Mutating a minibinder against a bacterial RelE/ParE family toxin

The target is a type II toxin-antitoxin system RelE/ParE family toxin.

Target sequence: MSWRVVLRPEVEGDVAEAAGWYEERHKGLGAMFVEEVITVWDELAENPLLNSRRDQAKNVRWRYPKRFPYRIVYEVFDEERVVVVAAVLHATRADRHWRARV

Starting binder sequence: MLKYLEKYEVLYEFPEDKKERREAFRIDALGAFFYNLFIKSGLSDEEAKEKAIVETIKALGIEVKNEEELKKEADKLEEKASKFKVIKEKR

Structure prediction before any mutation:
């Protein structure tokens, strides 16, 4: 049984901003970033517990796209089989930015 | 009880179908990306929206021959992207 993947409203803007930044550096790189994020959505829908790092205090985890230093932060609701994606932020951003969203 | 709805006030949900999910997100992300670029370049909201849909159609590899086809394709993209639905917490 697959998991439902739902997004917080900030996530669309996170992805668009990151894609824009990459596209300004190299044509086509923004689209590649978007495709890798989509791949992560598919992977979360199949199993959100694999290949992830976990925050000690909450059922919050994060994962990275294959080629980009962006942390995709999500929360797992086991009983409901729901993944709530909270943030897509550059890995160098302070943790407080995604912690405010979970 | 649905804990995620108790915790989060506004959530967006993708279509469950993998193909539809990928398509809806791709359209939405590209559209938002182009819109933001045009706003930053000084275009009005209306101009930025119009140009963003055109660039999104191009990025998807869709060719249009005239304004009628452009409007038709733009409407299709909006419908596909609208398959993200807002899951408001209820009452």
């Amino acid at each position: 049984m697959s998991w439902r993947v739902v997004l917080r409203p900030e996530v669309e803007g996170d992805v668009a901003e990151a894609a824009g930044w990459y596209e300004e550096r190299h044509k086509g790189l923004g689209a590649m970033f978007v495709e890798e994020v989509i791949t992560v959505w598919d992977e979360l829908a199949e199993n959100p517990l694999l290949n992830s790092r976990r925050d000690q205090a909450k059922n919050v985890r994060w994962r990275y796209p294959k080629r980009f230093p962006y942390r995709i932060v999500y929360e797992v609701f086991d009983e409901e089989r729901v993944v709530v994606v909270a943030a897509v932020l550059h890995a160098t951003r302070a943790d407080r930015h995604w912690r405010a969203r979970v | 009880m649905l804990k995620y709805l108790e915790k989060y006030e506004v959530l967006y949900e993708f279509p469950e179908d993998k193909k539809e999910r990928r398509e809806a997100f791709r359209i939405d992300a590209l559209g938002a990306f182009f819109y933001n670029l045009f706003i930053k370049s000084g275009l009005s909201d209306e101009e930025a929206k119009e140009k963003a849909i055109v660039e999104t159609i191009k990025a998807l590899g869709i060719e249009v021959k005239n304004e009628e086809e452009l409007k038709k394709e733009a409407d299709k993209l909006e419908e596909k992207a609208s398959k993200f639905k807002v899951i408001k917490e209820k009452r």

Every structure and outcome here is a computed prediction, and none rests on measurement.

Y8W mutates the starting binder, the initial reference. Its Tyr8, in the first helix, lies against target Arg8, Phe77 and Val84 and hydrogen-bonds to Glu75. What does Y8W do to the interaction?

Result: It is predicted to loosen it. The variant cannot be placed reliably on the target. Tryptophan is bulkier and lacks the hydroxyl, so it probably cannot reproduce tyrosine's fit.

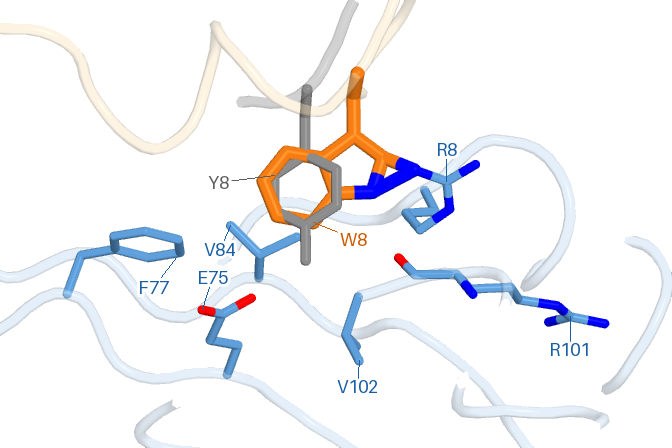
Y8W near target Arg8, Glu75, Phe77 and Val84, with the old side chain gray, the new one orange and target residues blue. Each close-up shows one of several predicted models, with close polar atoms joined by dashes; the description keeps to bonds found in a majority of the models.

R21L replaces binder Arg21, in the second helix, which forms a salt bridge with target Asp42. What is the expected effect on binding?

Result: It is expected to diminish binding greatly. No dependable bound arrangement emerges. Leucine cannot pair with a carboxylate, suggesting that this bridge is an important anchor.

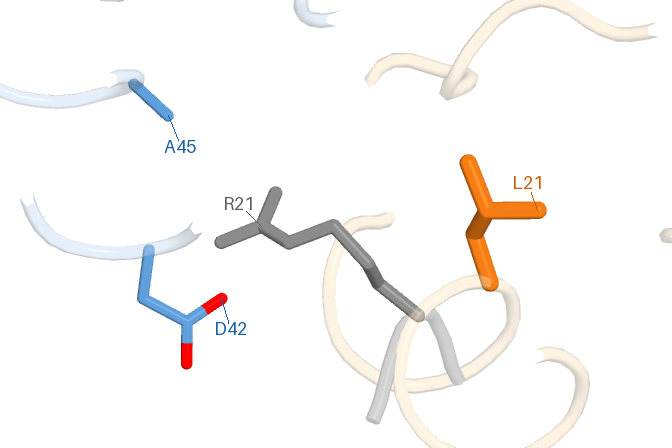
R21L with target Asp42 and Ala45.

E13P alters the binder's first strand, where Glu13 forms a salt bridge with target Arg4 and rests on Val6. What does it do to affinity?

Result: It reduces predicted affinity. The variant's position on the target becomes uncertain. Proline restricts the backbone and has no amide hydrogen, which may distort the strand where neighboring binder Tyr12 pairs with target Leu7.

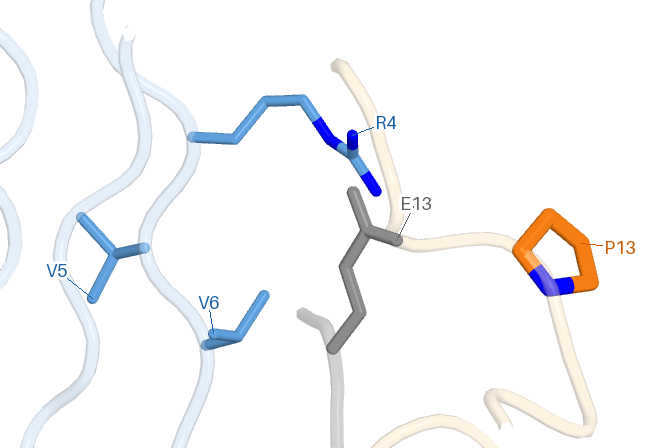
E13P laid onto the reference's pose, with target Arg4, Val5 and Val6.

K18L replaces binder Lys18, a second-helix residue that only grazes target Asp42. Would you expect it to loosen the binder's hold?

Result: Yes, the predicted hold loosens, and no trustworthy complex is found. So slight a contact hardly explains this, though positive charge may be useful near this acidic surface.

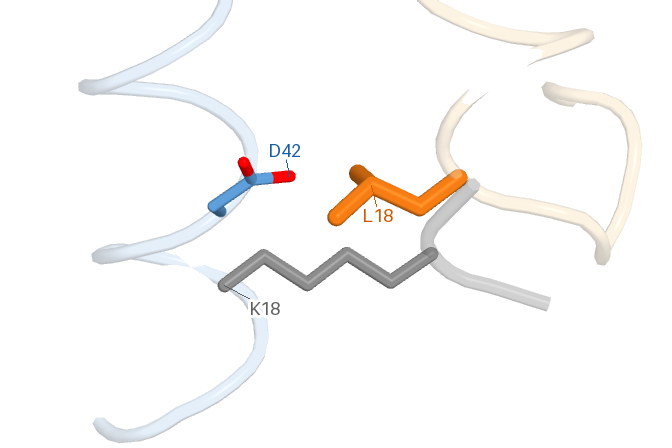
K18L with target Asp42.

E13Q returns to binder Glu13, with its bridge to target Arg4 and contact with Val6. The variant binds better than the reference: agree or disagree?

Result: Disagree; predicted binding is about equal. Gln13 loses the bridge but lies against both target residues, and binder Ile87 also reaches Val6. The charge seems dispensable, pointing to the backbone as proline's problem.

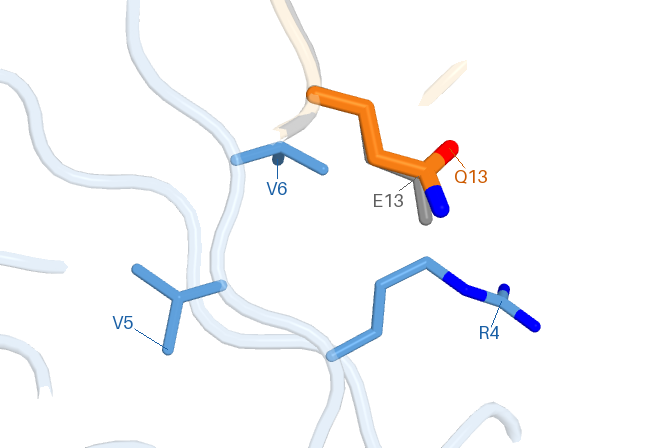
E13Q with target Arg4, Val5 and Val6.

Y8Q removes the binder's Tyr8 ring from target Arg8, Phe77 and Val84, along with the hydroxyl that bonds to Glu75. Does it raise, lower or preserve binding?

Result: It lowers predicted binding, leaving the placement unresolved. Glutamine can form hydrogen bonds, but probably cannot substitute for a broad aromatic face.

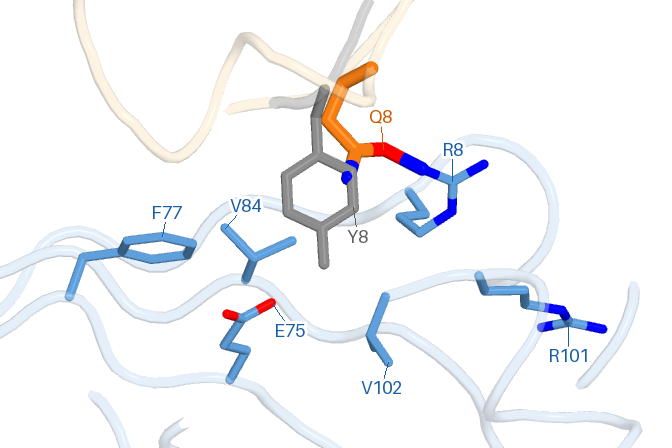
Y8Q with target Arg8, Glu75, Phe77 and Val84.

Y4I changes binder Tyr4, in the first helix, which hydrogen-bonds to target Arg4 and touches Phe77, Glu80, Val82 and Val84. What happens to the interaction?

Result: Nothing notable; the predicted interaction holds. Ile4 keeps Phe77, Glu80 and Val82 but loses Arg4 and Val84. Binder Met1 gains target Val82, while binder Lys3 leaves Phe77 and Glu80. A smaller hydrophobic side chain apparently suffices, but Tyr4 stays in the reference.

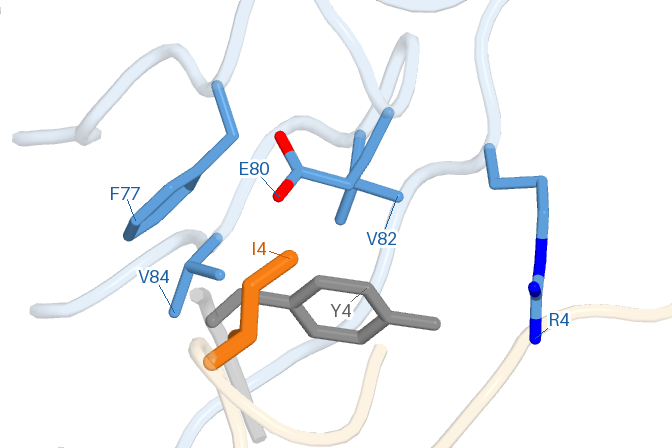
Y4I with target Arg4, Phe77, Glu80, Val82 and Val84.

F25Y adds a hydroxyl to binder Phe25, which projects from the second helix onto target Val15, Val37, Ile38 and Trp41. What effect on binding is expected?

Result: It is expected to enhance binding, and this variant becomes the reference. Tyr25 retains Ile38 and Trp41 but loses both valines. Elsewhere, binder Lys18 and Lys83 form salt bridges with target Glu46 and Glu12, respectively. The hydroxyl has no evident partner, so the gain may come from a small shift in how the binder sits.

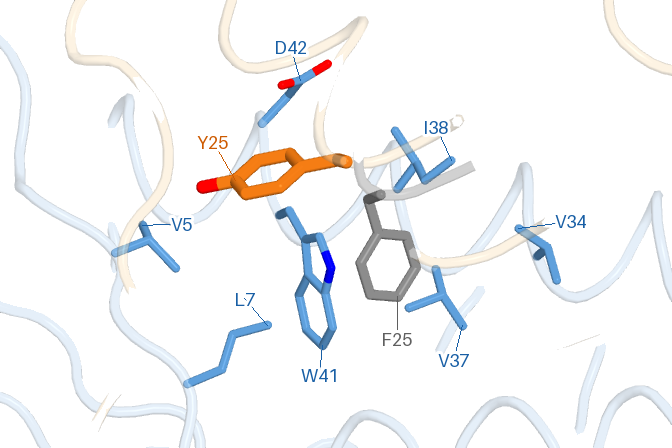
F25Y with target Leu7, Val37, Ile38 and Trp41.

F33L changes binder Phe33, farther along that helix, which covers target Ala19, Gly20, Glu23 and Gly30. What does it do to affinity?

Result: It raises predicted affinity greatly, and the reference now carries F25Y+F33L. Leu33 keeps all but Gly20. Binder Leu30 gains target Ala31, binder Tyr25 regains Val37, and binder Lys18 settles against Asp42, although the recent lysine bridges disappear. Alanine and glycine make a shallow surface, where the smaller leucine may let the helix seat more snugly.

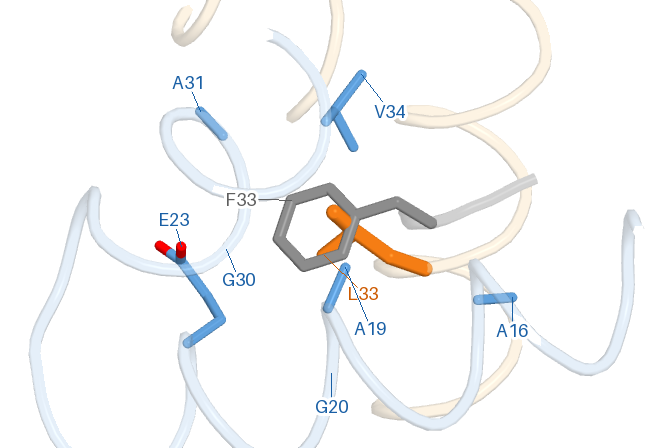
F33L with target Ala19, Gly20, Glu23, Gly30 and Ala31.

L37I alters binder Leu37, a turn farther on, which meets target Gly20, Glu23 and Glu24. Would you expect a looser hold?

Result: No, the predicted hold is essentially unchanged, and Leu37 stays. Isoleucine touches the same residues, suggesting that this spot accepts either shape.

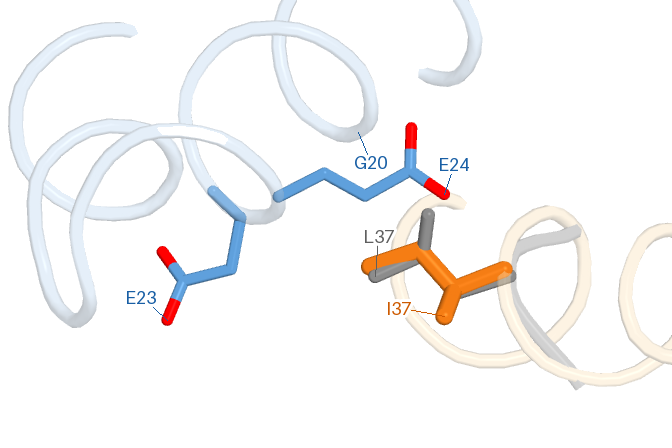
L37I with target Gly20, Glu23 and Glu24.

L33I makes the same swap at binder Leu33, which sits on target Ala19, Glu23 and Gly30. This variant outdoes the reference: agree or disagree?

Result: Disagree; it is predicted to bind far worse. Ile33 keeps Ala19 and Glu23 but loses Gly30. Isoleucine branches next to the backbone, whereas leucine and phenylalanine branch farther out, so shape probably matters here as well as size.

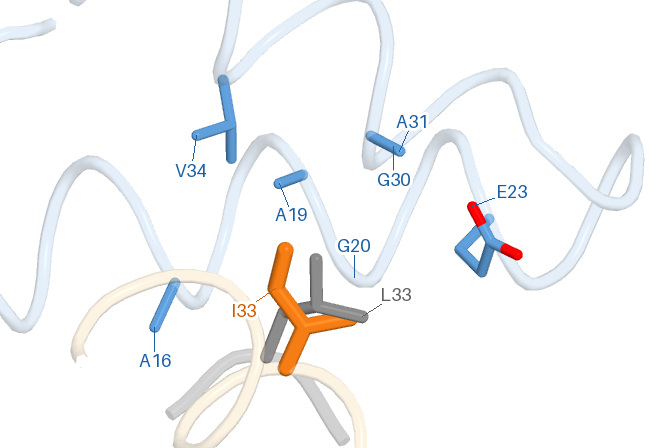
L33I with target Ala19, Glu23 and Gly30.

R21K substitutes another positive residue for binder Arg21, the salt-bridge partner of target Asp42. Is binding raised, lowered or preserved?

Result: Predicted binding is sharply lowered. Lys21 makes no lasting contact with the target. Taken with R21L, this suggests that the site needs arginine's reach and forked guanidinium group, beyond charge alone.

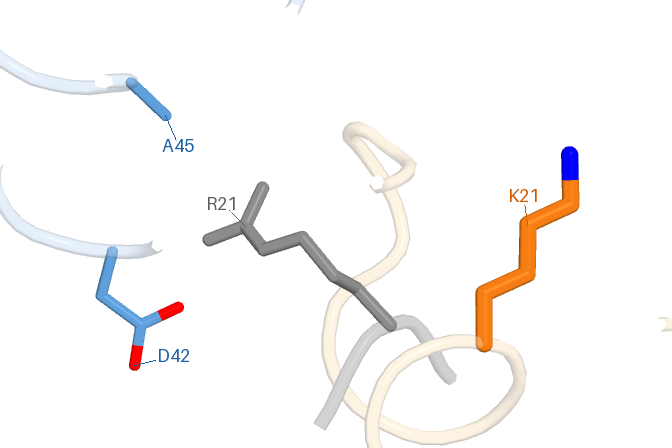
R21K with target Asp42 and Ala45.

Y8M puts a flexible hydrophobic chain in place of binder Tyr8, which contacts target Arg8, Glu75, Phe77 and Val84. What does it do to the interaction?

Result: It loosens the modelled interaction. Met8 merely brushes target Pro9. Binder Lys3 loses target Phe77 and Glu80, and binder Tyr4 its bond to Arg4, while binder Tyr12 gains contacts with Leu7 and Glu12. Tyrosine's ring and hydroxyl together seem to secure the first helix, as no tested replacement does.

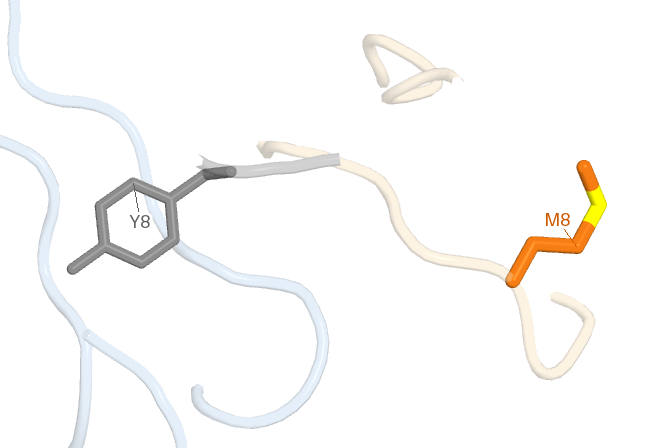
Y8M with the old binder laid onto the new pose and no target residue near enough to be drawn.

L11W enlarges binder Leu11, a first-strand residue nestled against target Val6, Arg8 and Val84. What is the expected effect?

Result: It is expected to diminish binding. Trp11 keeps those partners and adds target Leu7, and binder Tyr12 reaches Glu12. The added contacts do not explain the decline; the large ring may strain a site suited to leucine.

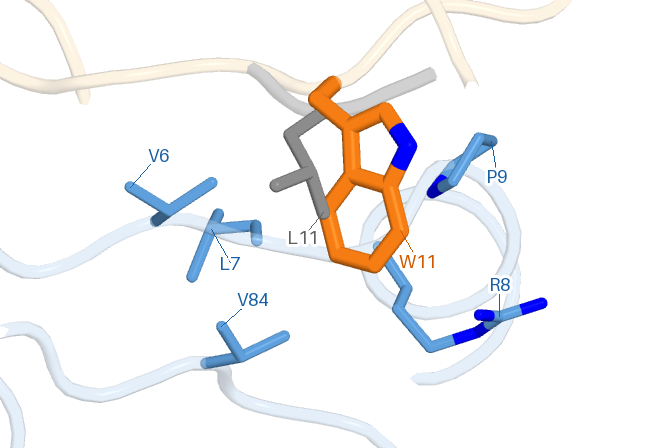
L11W with target Val6, Leu7, Arg8 and Val84.

F84I changes binder Phe84, a loop residue near the C-terminus with no persistent target contact. What does it do to affinity?

Result: It raises predicted affinity, and the reference becomes F25Y+F33L+F84I. Ile84 also stays off the target, though binder Tyr8 now touches target Val102. The effect is presumably indirect, perhaps through the binder's own packing.

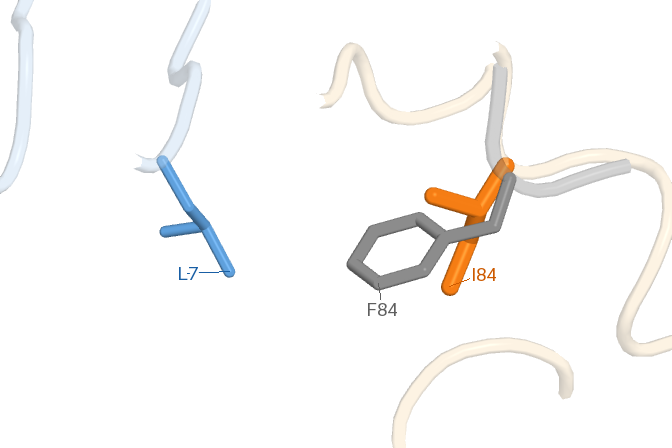
F84I with target Leu7.

F14P replaces binder Phe14, in the loop after the first strand, which leans on target Val5, Leu7 and Trp41. Would you expect the hold to loosen?

Result: No, the predicted hold is about the same, and Phe14 is kept. Pro14 only skims Val5. The contacts leave this tolerance unexplained, although a loop often accommodates proline more easily than a strand.

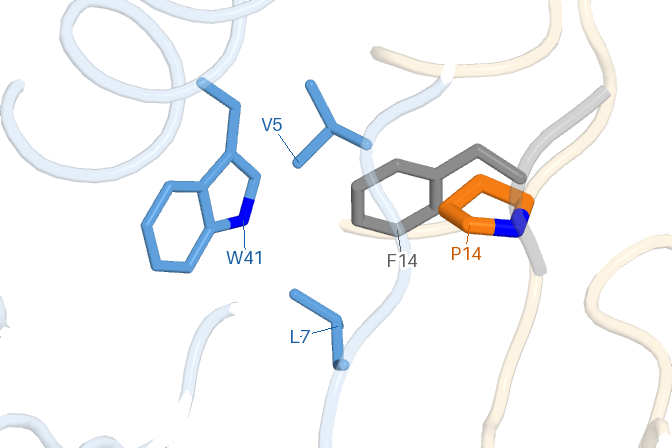
F14P with target Val5, Leu7 and Trp41.

R22E reverses the charge of binder Arg22, in the second helix, which rests on target Ile38 and forms a salt bridge with Asp42. The variant is a better binder: agree or disagree?

Result: Disagree; predicted binding is about equal, and Arg22 stays. Glu22 still touches both residues, despite bringing a like charge near Asp42. This bridge appears secondary to that of binder Arg21.

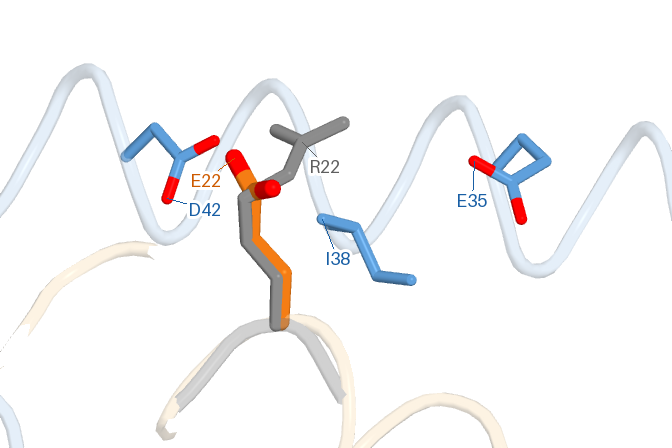
R22E with target Glu35, Ile38 and Asp42.

The best design overall is F25Y+F33L+F84I, predicted to bind far better than the start and with a confidently modelled interface.

Final binder sequence: MLKYLEKYEVLYEFPEDKKERREAYRIDALGALFYNLFIKSGLSDEEAKEKAIVETIKALGIEVKNEEELKKEADKLEEKASKIKVIKEKR

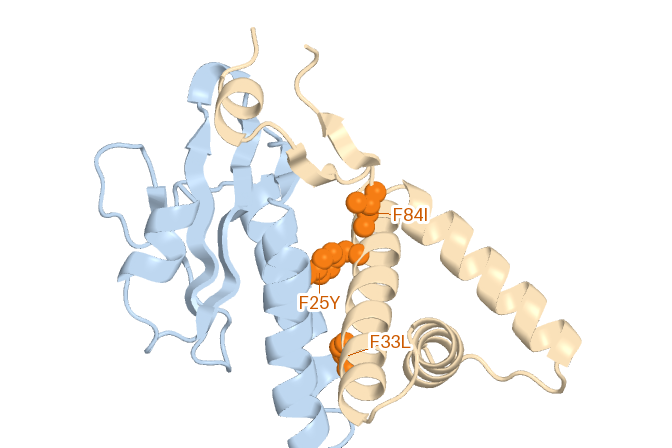
The final complex, with the target pale blue, the binder pale orange and side chains that differ from the start as orange spheres.

Against this target, the predictions favor tyrosine at binder position 8, spanning target Arg8, Phe77 and Val84 and bonding to Glu75. They favor leucine at binder position 11, in a strand that pairs with the backbone of target Leu7. Along the binder's second helix, they favor arginine at 21 for target Asp42, tyrosine at 25 against Ile38 and Trp41, and leucine at 33 over Ala19, Glu23 and Gly30. Away from the contact surface, isoleucine is preferred to phenylalanine at binder position 84.

Binder positions 4, 14, 22 and 37 each tolerate the substitution tried, and 13 accepts glutamine. The predictions advise against replacing binder Tyr8 or Arg21, even with similar residues, and against tryptophan at 11, proline at 13, leucine at 18 and isoleucine at 33.